Target, a glycerol dehydratase reactivase beta/small subunit family protein from Enterobacterales (residues unprefixed): MQNLGIPKPPAVHLFYDEKIVSNDIIFQICMGLEEQGVPCQTSLQNTGESALQLGQRAARSSALRVGLGVSALGEAVLTHAQLPIDQALRSCAPESSLRKLRNIGANAGQLVKVIPFSEAT

Starting antibody Fv (heavy chain H: and light chain L:, each numbered sequentially): VH: QVQLVQSGAEVKKPGSSVKVSCKASGGSFSFDIIHWVRQAPGQGLEYLGYIIPLIGFKNYNEKFKGRVTITADKSTSTAYMELSSLRSEDTAVYYCARELVSSSSYGMAYWGQGTMVTVSS VL: DVVMTQSPLSLPVTLGQPASISCRSSQSLVDYEGNSKLYWFQQRPGQSPRRLIYKASNRASGVPDRFSGSGSGTDFTLKISRVEAEDVGVYYCMQDDDLKPTFGQGTKLEIK

Predicted starting complex, target first:
């Protein structure tokens, strides 16, 4: 098979801790992004960083400037590379429902599209 | 010095719209968060929504979704709040408030002088 | 939405005496760095709100040191060590978790 040098498409980046309590968390967040038609690129991290720290690094590595961070305990944070490093736009506490986790993924897509956030009911 | 100067008082008929301006001076407008808050006579503070001018992102209190529109013009450092389908219950003082994102999580540190909007037949 | 509940709603105080205002949130306000996203505002008669306290306990610039904030998580307190005539007004707590600010109902402080 011939490699044509096609670059990866721009994506929201999701950085998550290698010790994550459940990979269902990542799956639901990615499903929320898929619902919005926005690509997601996941990356495993072994740094022990907080969800906010992971999210900020993810956003800064993303060509879309939007990032998600997920800590080992399942806390999730959504942010933007052009916001201060201590600013989260949305977050899910540890043990958040799968519906809330899917919604923060949808919120990441909405941020890329510059449309208002949906709410998990 | 950071200042927010709002447009003048308005008297409106029910069913019409009002657009209140908020001109910012001092600091870096694009990096800030501009909030809108209202206060009916003798009542408490009620949140309307915000805009982040740098990235064009805005979000609204669900109570006002469909009736409120918040915009910003970076070239004039001016934010706007438009409320449509006015009712007598919308009679209030409307405030803009500024959060300096570069100063890290200070909340609504600076407030405009307020704009009285009166809705009467 | 996060509900902010203040008590009391009306607070008559003798000049020079202490005052205390309580604020409770329907959920924890602690952020990722251990700070509580809780703010106190003062609104004097006829004026715009003025920020007194940010992140539960930090006094804003220019605010007299007789004002202090305390608490964490869900229960917060604003204290005035000695009430002065200029302290008359309405006091609001606010939270801004996830950039979804909500306010308490307000506490009207009066000199009796």
């Amino acid at each position: 098979m011939q490699n044509l040098g096609i670059p990866k498409p721009p994506a929201v980046h999701l950085f998550y801790d290698e010790k994550i309590v459940s990979n269902d968390i990542i799956f639901q967040i990615c499903m929320g992004l898929e619902e919005q038609g926005v690509p997601c690129q996941t990356s495993l991290q072994n740094t022990g960083e907080s969800a906010l720290q992971l999210g900020q690094r993810a956003a800064r590595s993303s060509a879309l400037r939007v990032g998600l961070g997920v800590s080992a305990l399942g806390e999730a944070v959504l942010t933007h590379a052009q916001l201060p490093i201590d600013q989260a736009l949305r977050s899910c506490a540890p043990e958040s429902s799968l519906r809330k986790l899917r919604n923060i993924g949808a919120n990441a897509g909405q941020l890329v599209k510059v449309i208002p956030f949906s709410e998990a009911t | 010095q950071v200042q927010l100067v709002q447009s003048g008082a308005e008297v409106k008929k029910p069913g019409s719209s009002v657009k209140v301006s908020c001109k910012a001076s001092g600091g870096s407008f694009s990096f800030d968060i501009i909030h809108w808050v209202r206060q009916a006579p003798g009542q408490g503070l009620e949140y309307l929504g915000y805009i982040i001018p740098l990235i064009g992102f805005k979000n609204y209190n669900e109570k006002f979704k469909g009736r409120v529109t918040i915009t910003a013009d970076k070239s004039t450092s001016t934010a706007y709040m438009e409320l449509s389908s006015l009712r007598s219950e919308d009679t209030a003082v409307y405030y803009c408030a500024r959060e300096l994102v570069s100063s890290s999580s200070y909340g609504m540190a600076y407030w405009g002088q307020g704009t009285m909007v009166t809705v009467s037949s | 939405d996060v509900v902010m509940t203040q008590s009391p709603l009306s607070l008559p105080v003798t000049l020079g005496q202490p005052a205390s205002i309580s604020c409770r949130s329907s959920q924890s306000l602690v952020d990722y760095e251990g700070n509580s996203k809780l703010y106190w505002f003062q609104q004097r008669p006829g004026q715009s709100p003025r920020r007194l306290i940010y992140k539960a306990s930090n006094r804003a610039s220019g605010v007299p040191d007789r004002f202090s904030g305390s608490g964490s998580g869900t229960d917060f307190t604003l204290k005035i060590s000695r009430v002065e005539a200029e302290d008359v007004g309405v006091y609001y707590c606010m939270q801004d978790d996830d950039l979804k600010p909500t306010f308490g109902q307000g506490t009207k402080l009066e000199i009796k």

All structures and binding outcomes here were computed, and none was measured in a laboratory.

## Round 1: H:Y106R

Once H:Y106R was made, the predicted interaction with the target was greatly strengthened. The tyrosine, in CDR-H3, had made no steady contact, whereas arginine formed a salt bridge with D86. Pairing a long, positive side chain with that acidic loop residue probably explained the gain, and the variant became the running best.

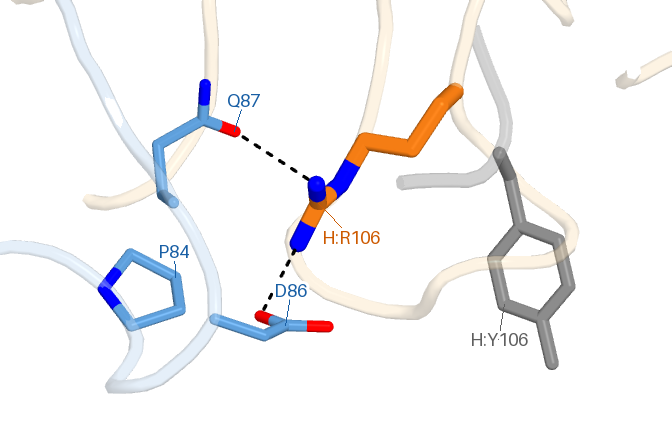
H:Y106R near P84, D86 and Q87, with the old side chain gray, the new one orange and target residues blue. Each close-up shows one of several predicted models, with close polar atoms joined by dashes; the description keeps to bonds found in a majority of the models.

## Round 2: H:F57W

According to the model, H:F57W likely diminished binding sharply, and it was dropped. The CDR-H2 phenylalanine had rested against hydrophobic L111 and F117, but the tryptophan variant could not be placed reliably on the target. Its larger ring may not have fitted.

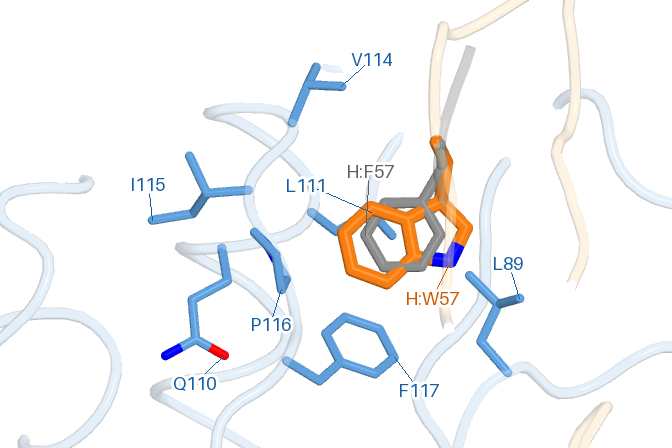
H:F57W beside L89, L111 and F117.

## Round 3: L:Y32S

As far as predicted binding went, L:Y32S was roughly neutral. The CDR-L1 tyrosine had packed against L52 and hydrogen-bonded to the D86 backbone, while serine only grazed S50, L52 and E75. The tyrosine's contacts apparently added little overall, but with nothing gained, it stayed.

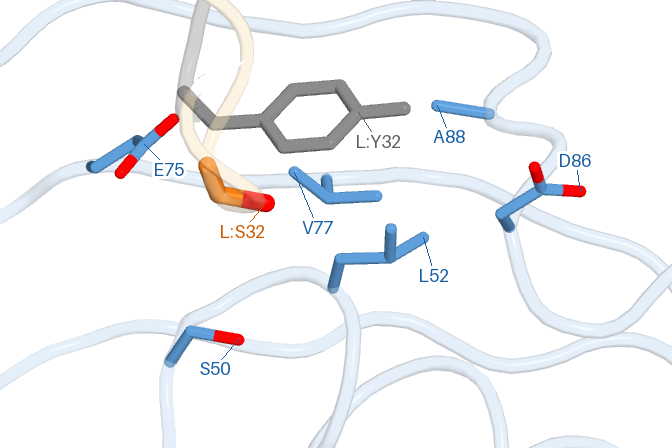
L:Y32S with S50, L52, E75 and D86.

## Round 4: H:I33E/H:F57M

Following H:I33E/H:F57M, the target was predicted to be bound far worse than by the running best. H:I33, in CDR-H1, had only brushed Q87, while H:F57 had lain against L111 and F117. The variant's position on the target was uncertain. The added charge, the lost ring or both could have been responsible, and neither mutation was kept.

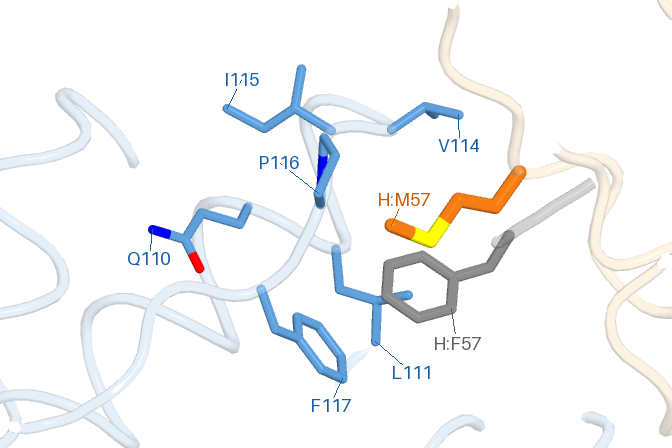
H:F57M near L111, P116 and F117.

## Round 5: L:E33R

L:E33R was expected to improve binding, and it joined the running best. Old and new side chains at this CDR-L1 position both made only marginal contact with D86, though neighbouring L:Y32 gained packing against S50. No salt bridge appeared, but exchanging a negative charge for a positive one near D86 plausibly eased repulsion.

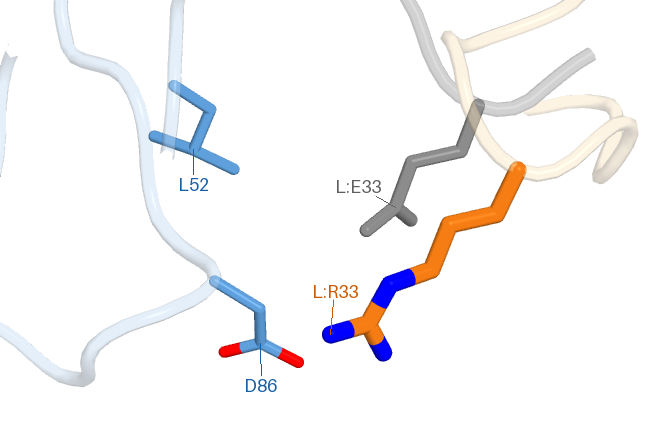
L:E33R with L52 and D86.

## Round 6: H:F57Y/H:V101M

Modelled with the target, the H:F57Y/H:V101M variant seemed a much weaker binder and was set aside. H:F57 had contacted L111 and F117, and H:V101 in CDR-H3 had contacted P84, but no dependable arrangement emerged afterwards. Burying a tyrosine hydroxyl can be costly, although its effect could not be separated from the methionine's.

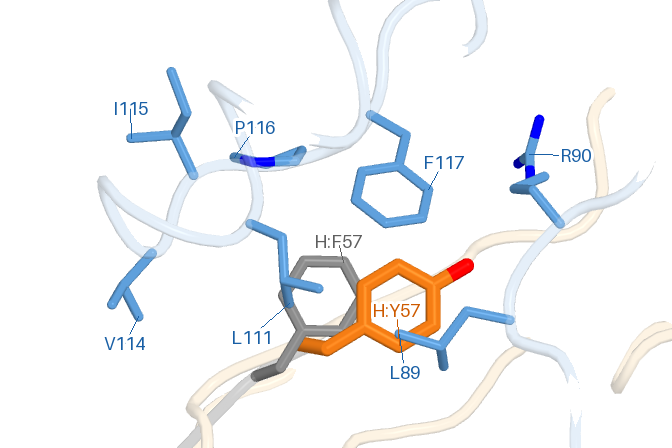
H:F57Y among L89, R90, L111 and F117.

## Round 7: L:K100L

With L:K100L in place, the computed interaction was severely undermined, so lysine remained. This CDR-L3 residue had formed a salt bridge with E119 and packed against R90 despite their shared positive charge. The leucine variant had no well-defined placement, suggesting that the bridge outweighed any repulsion.

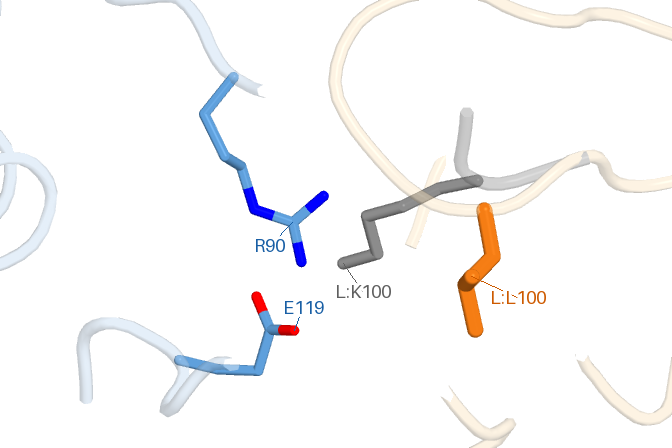
L:K100L laid onto the earlier design's pose, beside R90 and E119.

## Round 8: H:V101L

The model indicated that H:V101L likely enhanced binding, and it was carried forward. Leucine preserved valine's packing against P84 and also reached Q87, while H:R106 gained a hydrogen bond to Q87. One extra carbon seemingly helped CDR-H3 settle against this target loop.

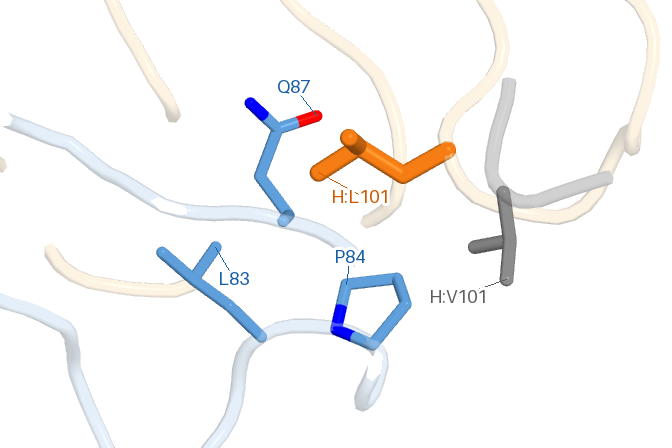
H:V101L with L83, P84 and Q87.

## Round 9: H:E99D

For predicted binding, H:E99D was strongly detrimental, and it was discarded. Neither glutamate nor aspartate held a steady contact with the target, so the contacts did not explain the loss. The shorter side chain might have altered the shape of CDR-H3.

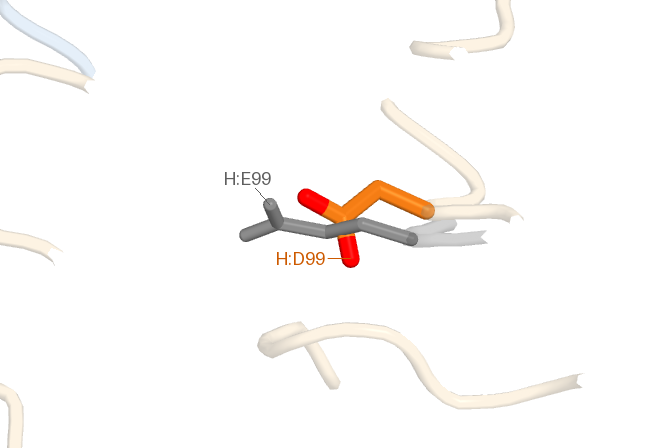
H:E99D, with no target residue close enough to draw.

## Round 10: H:F57L

After H:F57L, modelled binding fell far below that of the running best, which kept its phenylalanine. Leucine still met L111 and F117 and added L89, and H:I55 gained L83. However, H:K65 lost its hydrogen bond to the F117 backbone, and L:K100 its packing against R90. A branched side chain perhaps seated the binder differently from a flat ring, and the new contacts did not compensate.

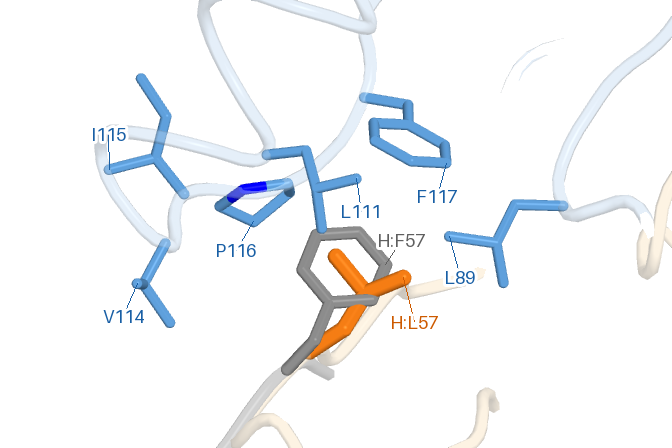
H:F57L beside L89, L111 and F117.

## Round 11: H:I55T

H:I55T was expected to weaken binding greatly and was not adopted. The CDR-H2 isoleucine had leaned on H80 and Q82, whereas threonine left the modelled complex uncertain. Even polar residues offer surfaces for packing, which the smaller, more polar threonine probably covered poorly.

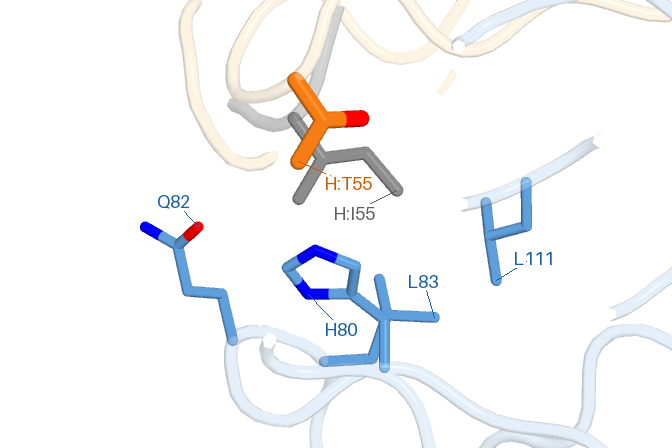
H:I55T laid onto the earlier design's pose, near H80, Q82 and L83.

## Round 12: H:N59Y

In the modelled complex, the H:N59Y variant appeared to bind far more weakly, leaving the running best unchanged. The CDR-H2 asparagine had packed against F117 and hydrogen-bonded to its backbone, while tyrosine merely skimmed R90. Also lost were the packing of H:Y60 against P116, that of H:E62 against E119, and the salt bridge from H:R106 to D86. Such scattered losses suggested that the bulky ring shifted the interface.

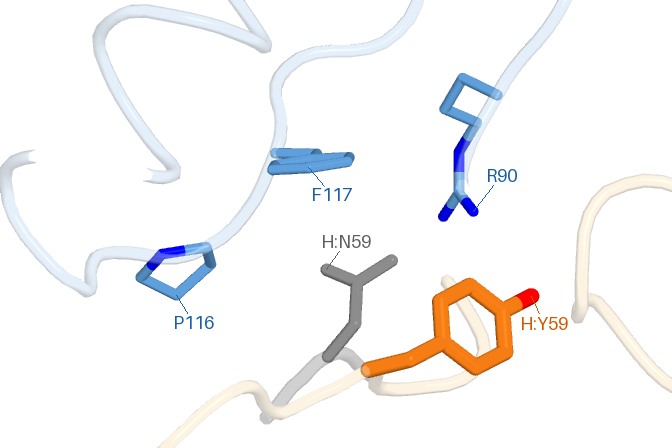
H:N59Y with R90, P116 and F117.

## Round 13: L:K100G

Once L:K100G was introduced, the predicted interaction was much weaker, and lysine again stayed. Glycine removed the side chain that had met R90 and E119, and no reliable pose was found. Since leucine had also fared poorly, the lost positive charge was a plausible common cause.

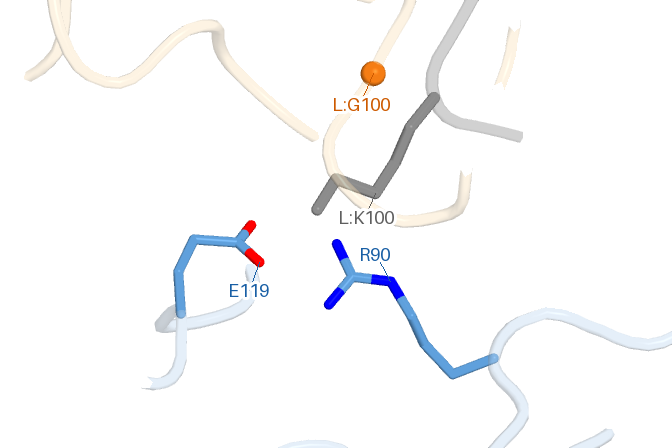
L:K100G near R90 and E119.

## Round 14: H:F31D/H:N59D

By the model's account, H:F31D/H:N59D likely enhanced binding, and both mutations were kept. Position H:31, in CDR-H1, had no steady target contact before or after. H:D59 retained asparagine's interactions with F117 and added a salt bridge to R90, although it sat near negatively charged E119, and H:E62 lost its packing there. The new bridge offered a reasonable explanation, but neither mutation was tested alone.

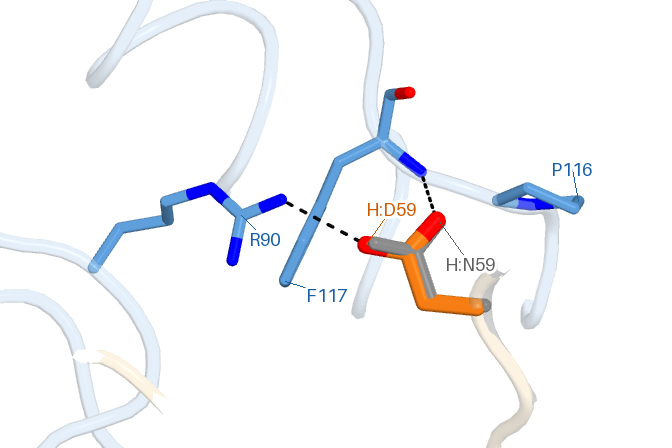
H:N59D with R90, P116 and F117.

## The final design

The overall best came from round 14 and carried H:F31D/H:N59D/H:V101L/H:Y106R/L:E33R. It was predicted to bind far better than the start, with a confidently modelled interface.

Final sequence: VH: QVQLVQSGAEVKKPGSSVKVSCKASGGSFSDDIIHWVRQAPGQGLEYLGYIIPLIGFKDYNEKFKGRVTITADKSTSTAYMELSSLRSEDTAVYYCARELLSSSSRGMAYWGQGTMVTVSS VL: DVVMTQSPLSLPVTLGQPASISCRSSQSLVDYRGNSKLYWFQQRPGQSPRRLIYKASNRASGVPDRFSGSGSGTDFTLKISRVEAEDVGVYYCMQDDDLKPTFGQGTKLEIK

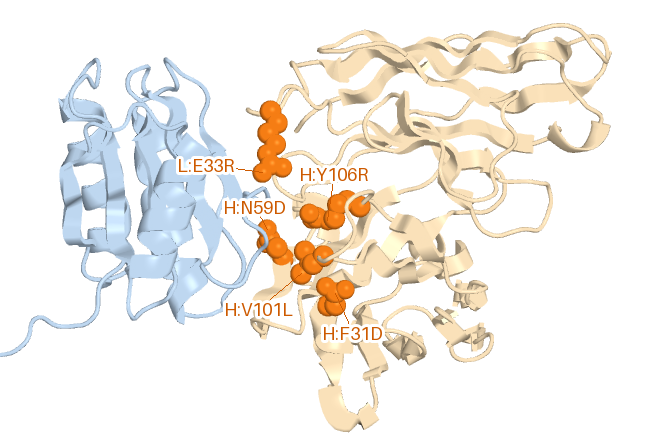
The final complex, with the target pale blue, the binder pale orange and side chains differing from the start as orange spheres.

## What this target wanted

The predictions favored closely fitted hydrophobic side chains: phenylalanine at H:57 against L111 and F117, isoleucine at H:55 against H80 and Q82, and leucine at H:101 against P84. H:I52 on L83 and L:D98 along L89, R90 and S91 also formed part of the interface, but were never varied.

Around this packing, they favored complementary charges: arginine at H:106 for D86, another nearby at L:33, and lysine at L:100 for E119. Position H:59 suited a small polar residue able to hydrogen-bond to the F117 backbone, and aspartate, tested only alongside H:F31D, also paired with R90.

The predictions argued against replacing H:F57, putting threonine at H:55 or a bulky ring at H:59, and removing the charge at L:100. Contacts alone were an imperfect guide: L:Y32 touched the target yet tolerated serine, whereas shortening H:E99, which had no steady contact, sharply reduced predicted binding.